Biochemist: The target is a TIM44-like domain-containing protein from Lactococcus lactis subsp. cremoris, possibly just one domain of it, and the binder is a nanobody.

Target: MNDPALAQEIEEIFLNVQEAWDKQDLQSLSPFYGDQLYEKHQKVLEKMRNKGQINHTRSAILDGITRYKEIKDNQFEVDLYFVAIDYLVSIDSGQIISGNNQYRREFKQRWTFSGQKGALRVEKMREFKI

Starting nanobody: QVQLVESGGGLVQAGGSLRLSCAASGSIISNAYTGWYRQAPGKQRELVAAITRRGFIEYADSVKGRFTLSRDNAKNTVYLQMNSLKPEDTAVYYCNVNSGTQYWGQGTQVTVSS

Co-folded model of the target and the binder:
Amino acid sequence: MNDPALAQEIEEIFLNVQEAWDKQDLQSLSPFYGDQLYEKHQKVLEKMRNKGQINHTRSAILDGITRYKEIKDNQFEVDLYFVAIDYLVSIDSGQIISGNNQYRREFKQRWTFSGQKGALRVEKMREFKI
Amino acid sequence: QVQLVESGGGLVQAGGSLRLSCAASGSIISNAYTGWYRQAPGKQRELVAAITRRGFIEYADSVKGRFTLSRDNAKNTVYLQMNSLKPEDTAVYYCNVNSGTQYWGQGTQVTVSS
């Protein structure tokens, strides 16, 4: 990606998303989330809470932003490559249900953004297995 | 079966240099998140440096500017060049390869004397 200002904004949003998920604080993301994504992720967190589970994402580092593709008016996709510590833990027992709390692993996700520089919102996130 | 062979550790005076190597059997390193961790007595194992499949390299803040990680895909090997060594760098250094399965070396001791 040859647009440093756009890349910086994407990275800032990316890091805020990881922190909010780790802290179960989606409200802090309302300036950066499209309404449908926000509602979808609130339901995901509610479902996890009902199961007595928390997903933690920590120590994230964005490795690359690739595959910039405009898809319609004021929307584009990018592929995000990153590493992070990612694990699911039981609230009651503190046991790790899946993942690892000490070592990073690699991720690839496709994010759809809307808006213009300075006012981007995330509309969609799709995870790819790598 | 994948095996990791670490080498290059030893005893060195402060300000000196060492180069660690981690060679893997097979071609695993070019398709994996690979790096070095270290563990000093009584401390938790911590990241030192790692390289992603895409070639992005990360360093712990405590080693930036002094350590350089490199990868040779043809030799299926990663290297850690450690310069300006400090007593605080004394630890067992472990190679880690994550290709969907995690592989760990047995560790190589680095001791930096005053």

Where is the site?

Structural biologist: Mostly on the target's strands, including I61 to G64, Y81, V83, R105 and E106, plus the loop carrying Y103 and R104. Numbering runs sequentially along each chain, without an antibody scheme. Every structure and outcome here is a model's prediction, not a measurement.

Biochemist: True or false: the variant with Y33F in CDR1 and R53G in CDR2 is predicted to bind less tightly than the starting design.

Structural biologist: True, far less tightly, and it has no reliable pose. The binder's Y33 lies against the target's V83, R104 and E106, while its R53 forms a salt bridge and a backbone hydrogen bond with E106. A hydroxyl and a charged side chain disappear together, so I can't apportion the blame.

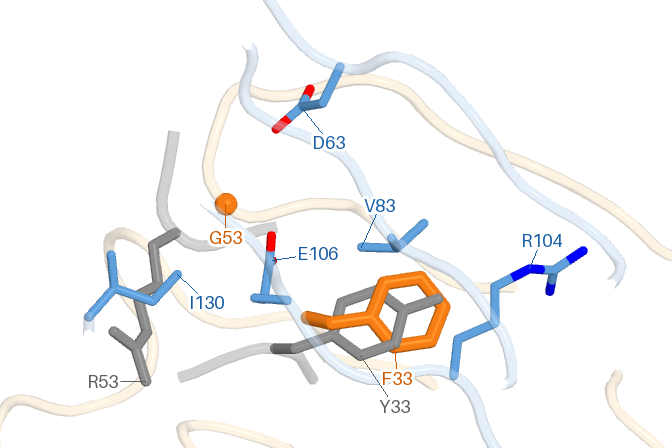
Y33F and R53G near the target's V83, R104 and E106, with old side chains gray, new ones orange and target residues blue. Here and below, any dashes link polar atoms that lie close in one sampled model; the text follows the consensus of the predictions, so the two can differ.

Biochemist: Sort R53K alone into a bin: stronger binder, weaker binder or no change.

Structural biologist: A much weaker binder, by prediction, with no dependable placement. Lysine keeps the charge, so pairing with the target's E106 may need arginine's reach and broad guanidinium group.

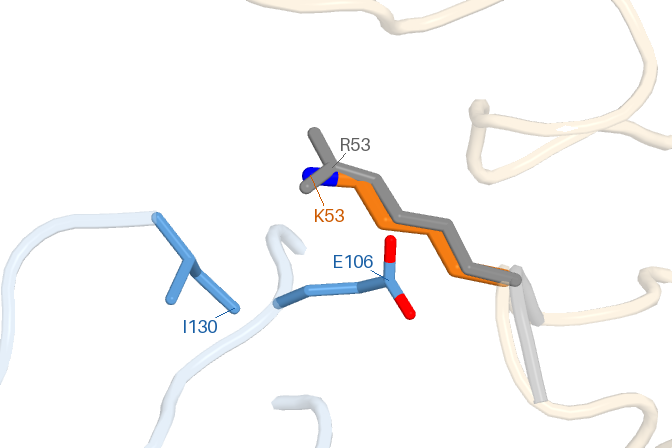
R53K laid onto the earlier design's pose, beside the target's E106 and I130.

Biochemist: In which direction do Y33W and the CDR2 mutation T52D push binding?

Structural biologist: Steeply downward, the model says, and it cannot settle on a complex. The binder's T52 hydrogen-bonds to the target's D63, where aspartate would bring like charges together. Tryptophan might also crowd the space at 33.

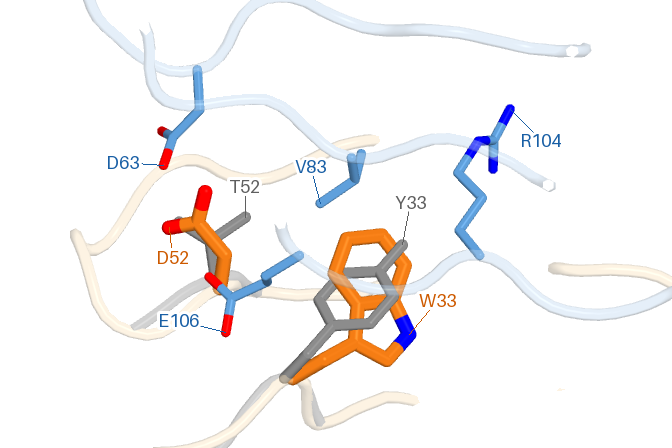
Y33W and T52D laid onto the earlier design's pose, near the target's D63, V83, R104 and E106.

Biochemist: Is the variant with T52Q and E58F, both in CDR2, predicted to bind more strongly?

Structural biologist: No, it appears far weaker, and its position is uncertain. The binder's E58 rests on the target's I61 and makes a salt bridge with R104, which phenylalanine cannot do. Glutamine may also be too long to replace threonine beside D63.

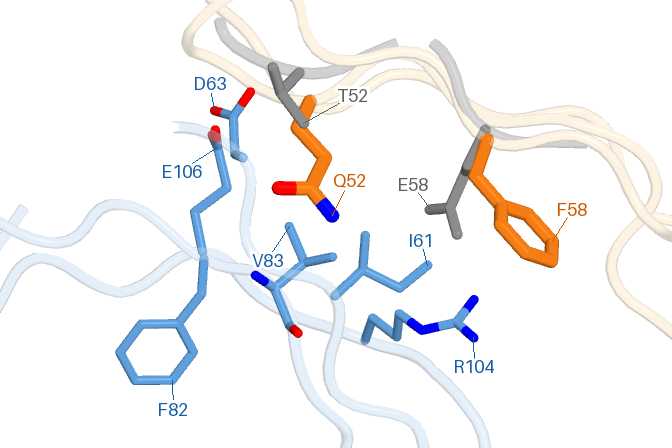
T52Q and E58F laid onto the earlier design's pose, near the target's I61, D63 and R104.

Biochemist: What consequence does Y33W have together with N98F in CDR3?

Structural biologist: Predicted binding becomes much weaker, with no trustworthy pose. The binder's N98 only grazes the target's R104 and R105. Both variants containing W33 fare badly, which casts suspicion on the larger ring without isolating it.

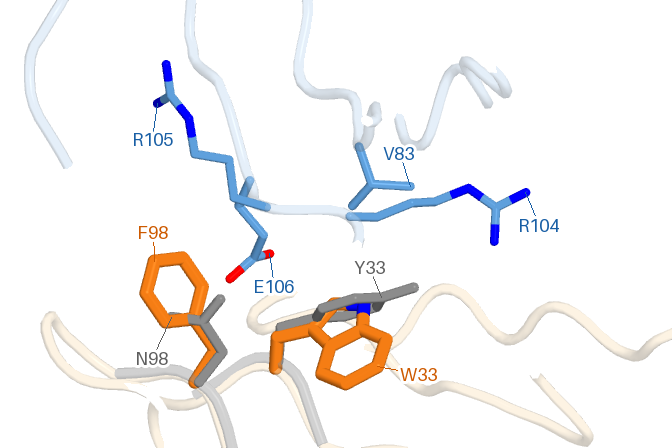
Y33W and N98F laid onto the earlier design's pose, near the target's V83, R104, R105 and E106.

Biochemist: Is R53N a neutral change?

Structural biologist: No, it's computed to be severely detrimental, and no convincing complex emerges. Asparagine is short and uncharged, so it cannot replace the salt bridge to the target's E106. The starting design remains the current lead.

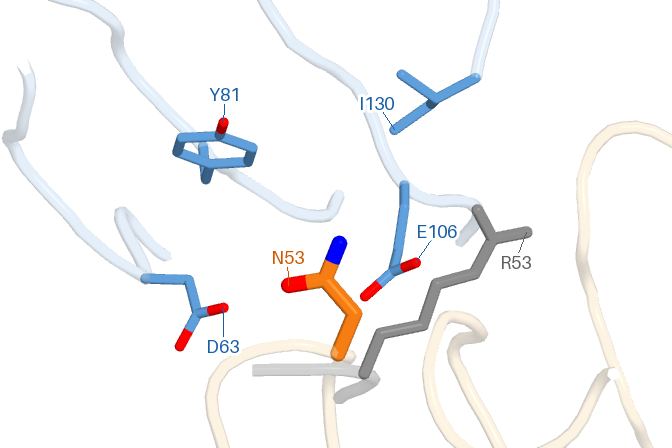
R53N with the target's D63, Y81, E106 and I130.

Biochemist: True or false: F56K, in CDR2, binds less tightly than the current lead.

Structural biologist: False; it is predicted to bind more tightly, and becomes the current lead. Phenylalanine lies against the target's I61 and D63, whereas lysine hydrogen-bonds to the backbone of L62. A flexible, positive side chain plausibly suits this strand near an aspartate.

Elsewhere, the binder's Y33 gains a hydrogen bond to R104 and its R54 a backbone hydrogen bond to D63, while R53 loses its packing and backbone bond with E106.

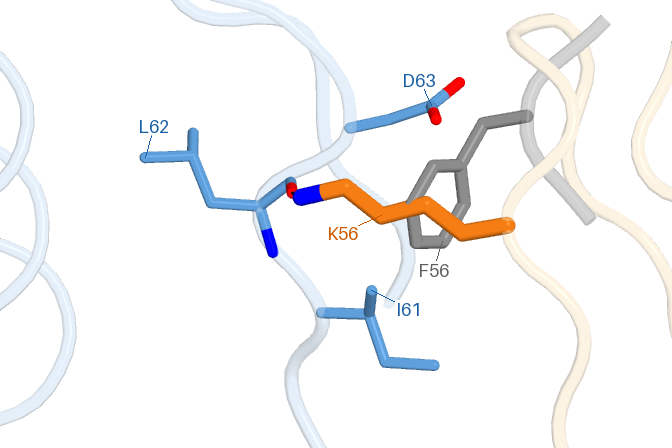
F56K beside the target's I61, L62 and D63.

Biochemist: Which bin takes E58D with N98D: stronger, weaker or no change?

Structural biologist: Stronger, in the prediction, and both mutations carry forward. The shorter acid at 58 keeps the I61 contact and the R104 salt bridge. In the preceding lead, the binder's N98 touches the target's R105 and hydrogen-bonds to the R104 backbone. D98 bonds to the E106 backbone instead, despite the nearby like charge, and the binder's Q102 picks up a bond to the R104 backbone. That rearrangement may help, but neither mutation can take sole credit.

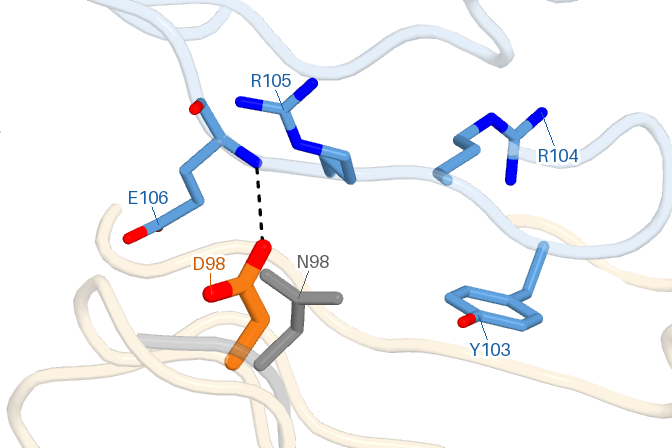
N98D beside the target's Y103, R104, R105 and E106.

Biochemist: Which way does Y33K move binding?

Structural biologist: Far downward in the prediction, leaving no credible pose. The tyrosine covers the target's V83, R104 and E106 and hydrogen-bonds to R104. Lysine lacks that flat surface and would put a positive charge near the arginine, which could explain the loss.

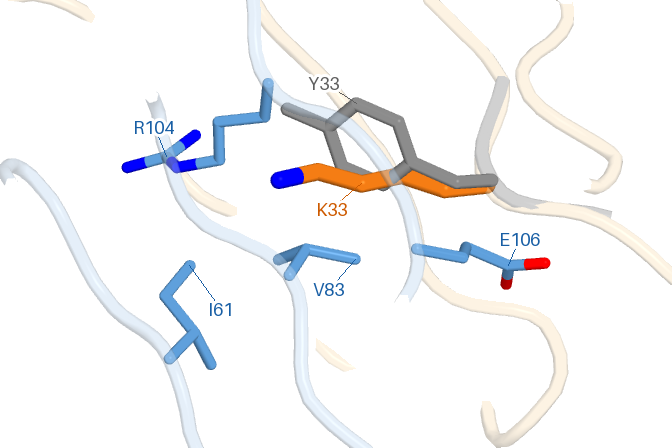
Y33K laid onto the earlier design's pose, near the target's I61, V83, R104 and E106.

Biochemist: Is N31G, in CDR1, predicted to bind more strongly?

Structural biologist: No, it appears comparable, so the current lead stands. Neither asparagine nor glycine holds a lasting contact with the target here, so there is probably little to gain or lose.

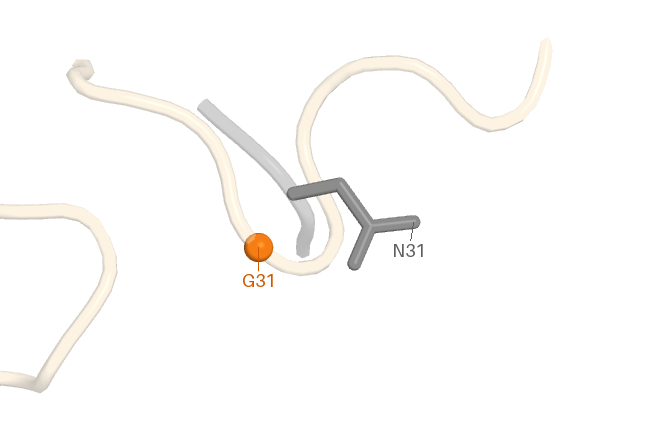
N31G, with no target residue close enough to be drawn.

Biochemist: What does K56H do to binding?

Structural biologist: Modelled binding becomes weaker, and K56 stays. Histidine gives up the hydrogen bond to the target's L62 backbone, settling against I61 and D63 and hydrogen-bonding to D63. Both rings tried here trail lysine, which suggests that its backbone bond or its charge matters more than ring packing.

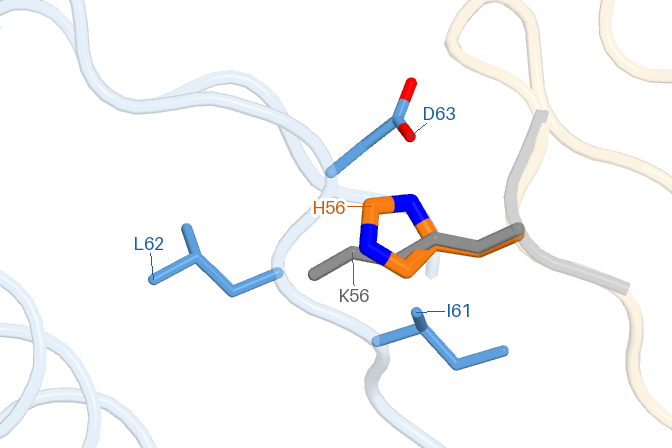
K56H beside the target's I61, L62 and D63.

Biochemist: Is R54L in CDR2, with G100D in CDR3, neutral?

Structural biologist: Yes, roughly neutral by prediction, and neither is kept. Leucine loses the salt bridge to the target's D63, but retains the backbone bond to it and packs against D63, Y81 and now G64. Aspartate at 100 loses glycine's faint touch on I130.

The binder's R53 gains packing against Y81, E106 and I130, while its Y33 leaves E106 and its Q102 leaves Y103. The salt bridge at 54 looks dispensable here, perhaps because new packing compensates.

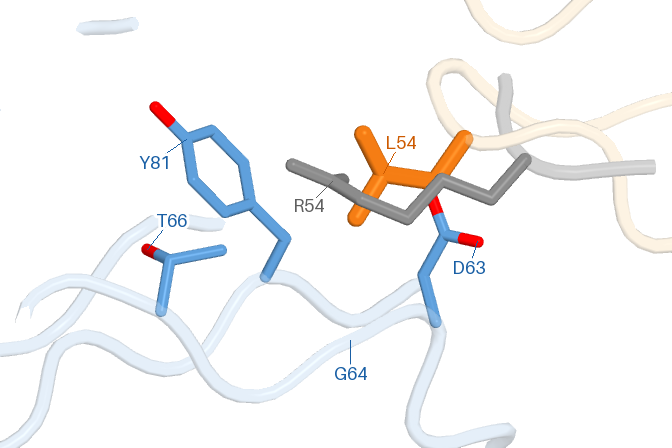
R54L with the target's D63, G64, T66 and Y81.

Biochemist: True or false: G100L binds less tightly than the current lead.

Structural biologist: True, it's predicted to bind far less tightly. Leucine makes fuller contact with the target's I130, and the binder's T52 reaches V83. But R53 loses its backbone bond to D63, R54 its salt bridge to D63, and Y33 its contact with E106. Aspartate is tolerated at 100 alongside R54L, so glycine may not be essential. Perhaps leucine's packing on I130 shifts the binder.

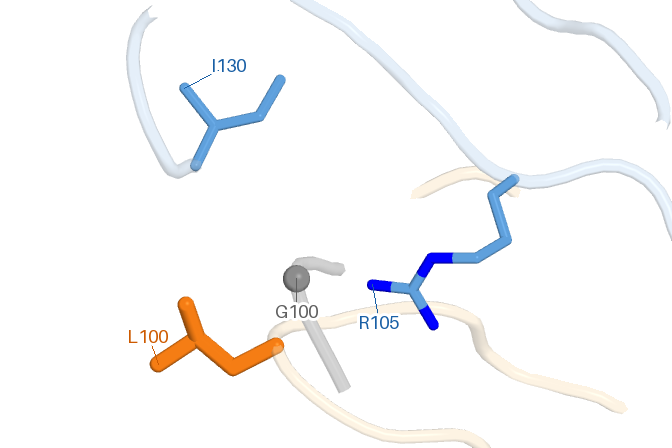
G100L near the target's R105 and I130.

Biochemist: Where does R53P belong: stronger, weaker or no change?

Structural biologist: Among the predicted weaker binders. In the current lead, R53 makes a backbone hydrogen bond to the target's D63 and a salt bridge with E106. Proline, with neither a backbone NH nor a charge, only brushes them. The contacts don't explain why this loss is milder than with lysine or asparagine, though those are compared with a different lead.

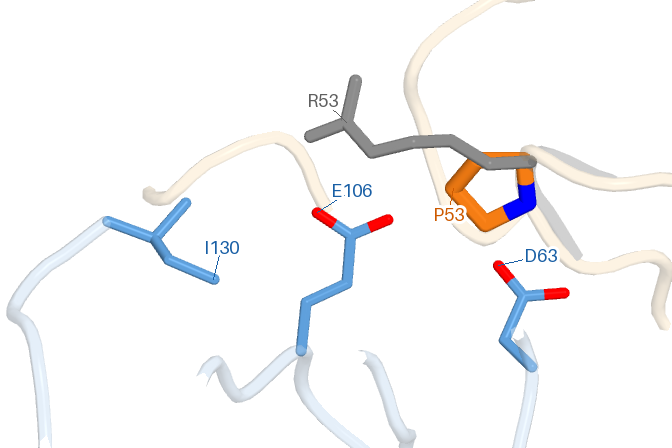
R53P with the target's D63, E106 and I130.

Biochemist: In which direction do D98Y and S99D, both in CDR3, push binding?

Structural biologist: Upward, according to the model, and both are kept. Tyrosine trades the bond to the target's E106 backbone for packing against R105 and E106, and removes the like-charge pairing. Position 99 has no steady contact before or after.

The binder's T52 gains packing on I61 and its K56 on I61 and L62, while Y33 loses its E106 contact. Tyrosine is the likelier contributor, but it isn't isolated.

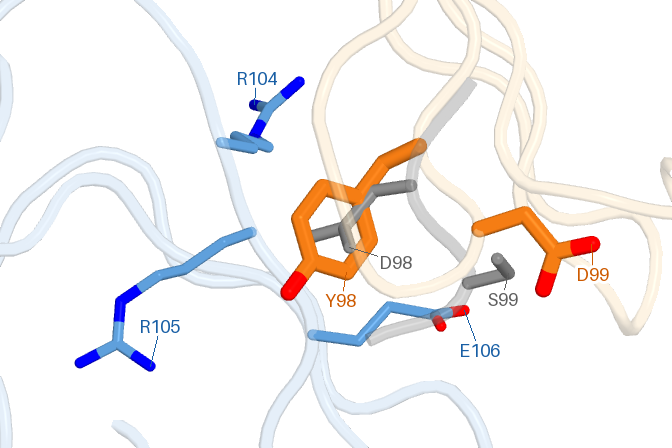
D98Y and S99D near the target's R104, R105 and E106.

Biochemist: Which design is best overall?

Structural biologist: That one, carrying F56K, E58D, N98Y and S99D relative to the start. Its predicted binding is far better, and its interface is confidently modelled.

Final nanobody: QVQLVESGGGLVQAGGSLRLSCAASGSIISNAYTGWYRQAPGKQRELVAAITRRGKIDYADSVKGRFTLSRDNAKNTVYLQMNSLKPEDTAVYYCNVYDGTQYWGQGTQVTVSS

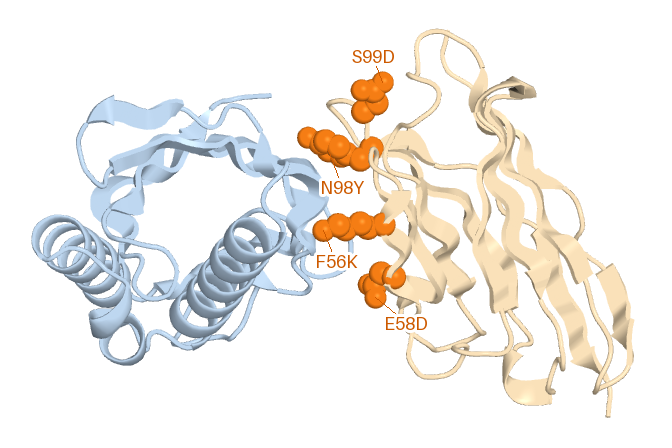
The whole final complex, with the target pale blue, the binder pale orange and side chains that differ from the start as orange spheres.

Biochemist: So what does this target want from a binder?

Structural biologist: The predictions favor arginine at binder position 53 to pair with the target's E106, and tyrosine at 33 over V83 and R104. The target's strand from I61 to D63 is met by a small hydroxyl side chain at 52, the backbone of 53 and 54, and lysine at 56. An acid at 58 pairs with R104, tyrosine at 98 covers R105 and E106, and the framework's Y37 and W104 rest on the target's Y103. Positions 31 and 54 look more forgiving.

The predictions argue against replacing R53, even with lysine, and against lysine at 33, the rings tried at 56, and leucine at 100. Other changes at 33 and 52, and phenylalanine at 58 or 98, are suspect, though they appear only in paired mutations.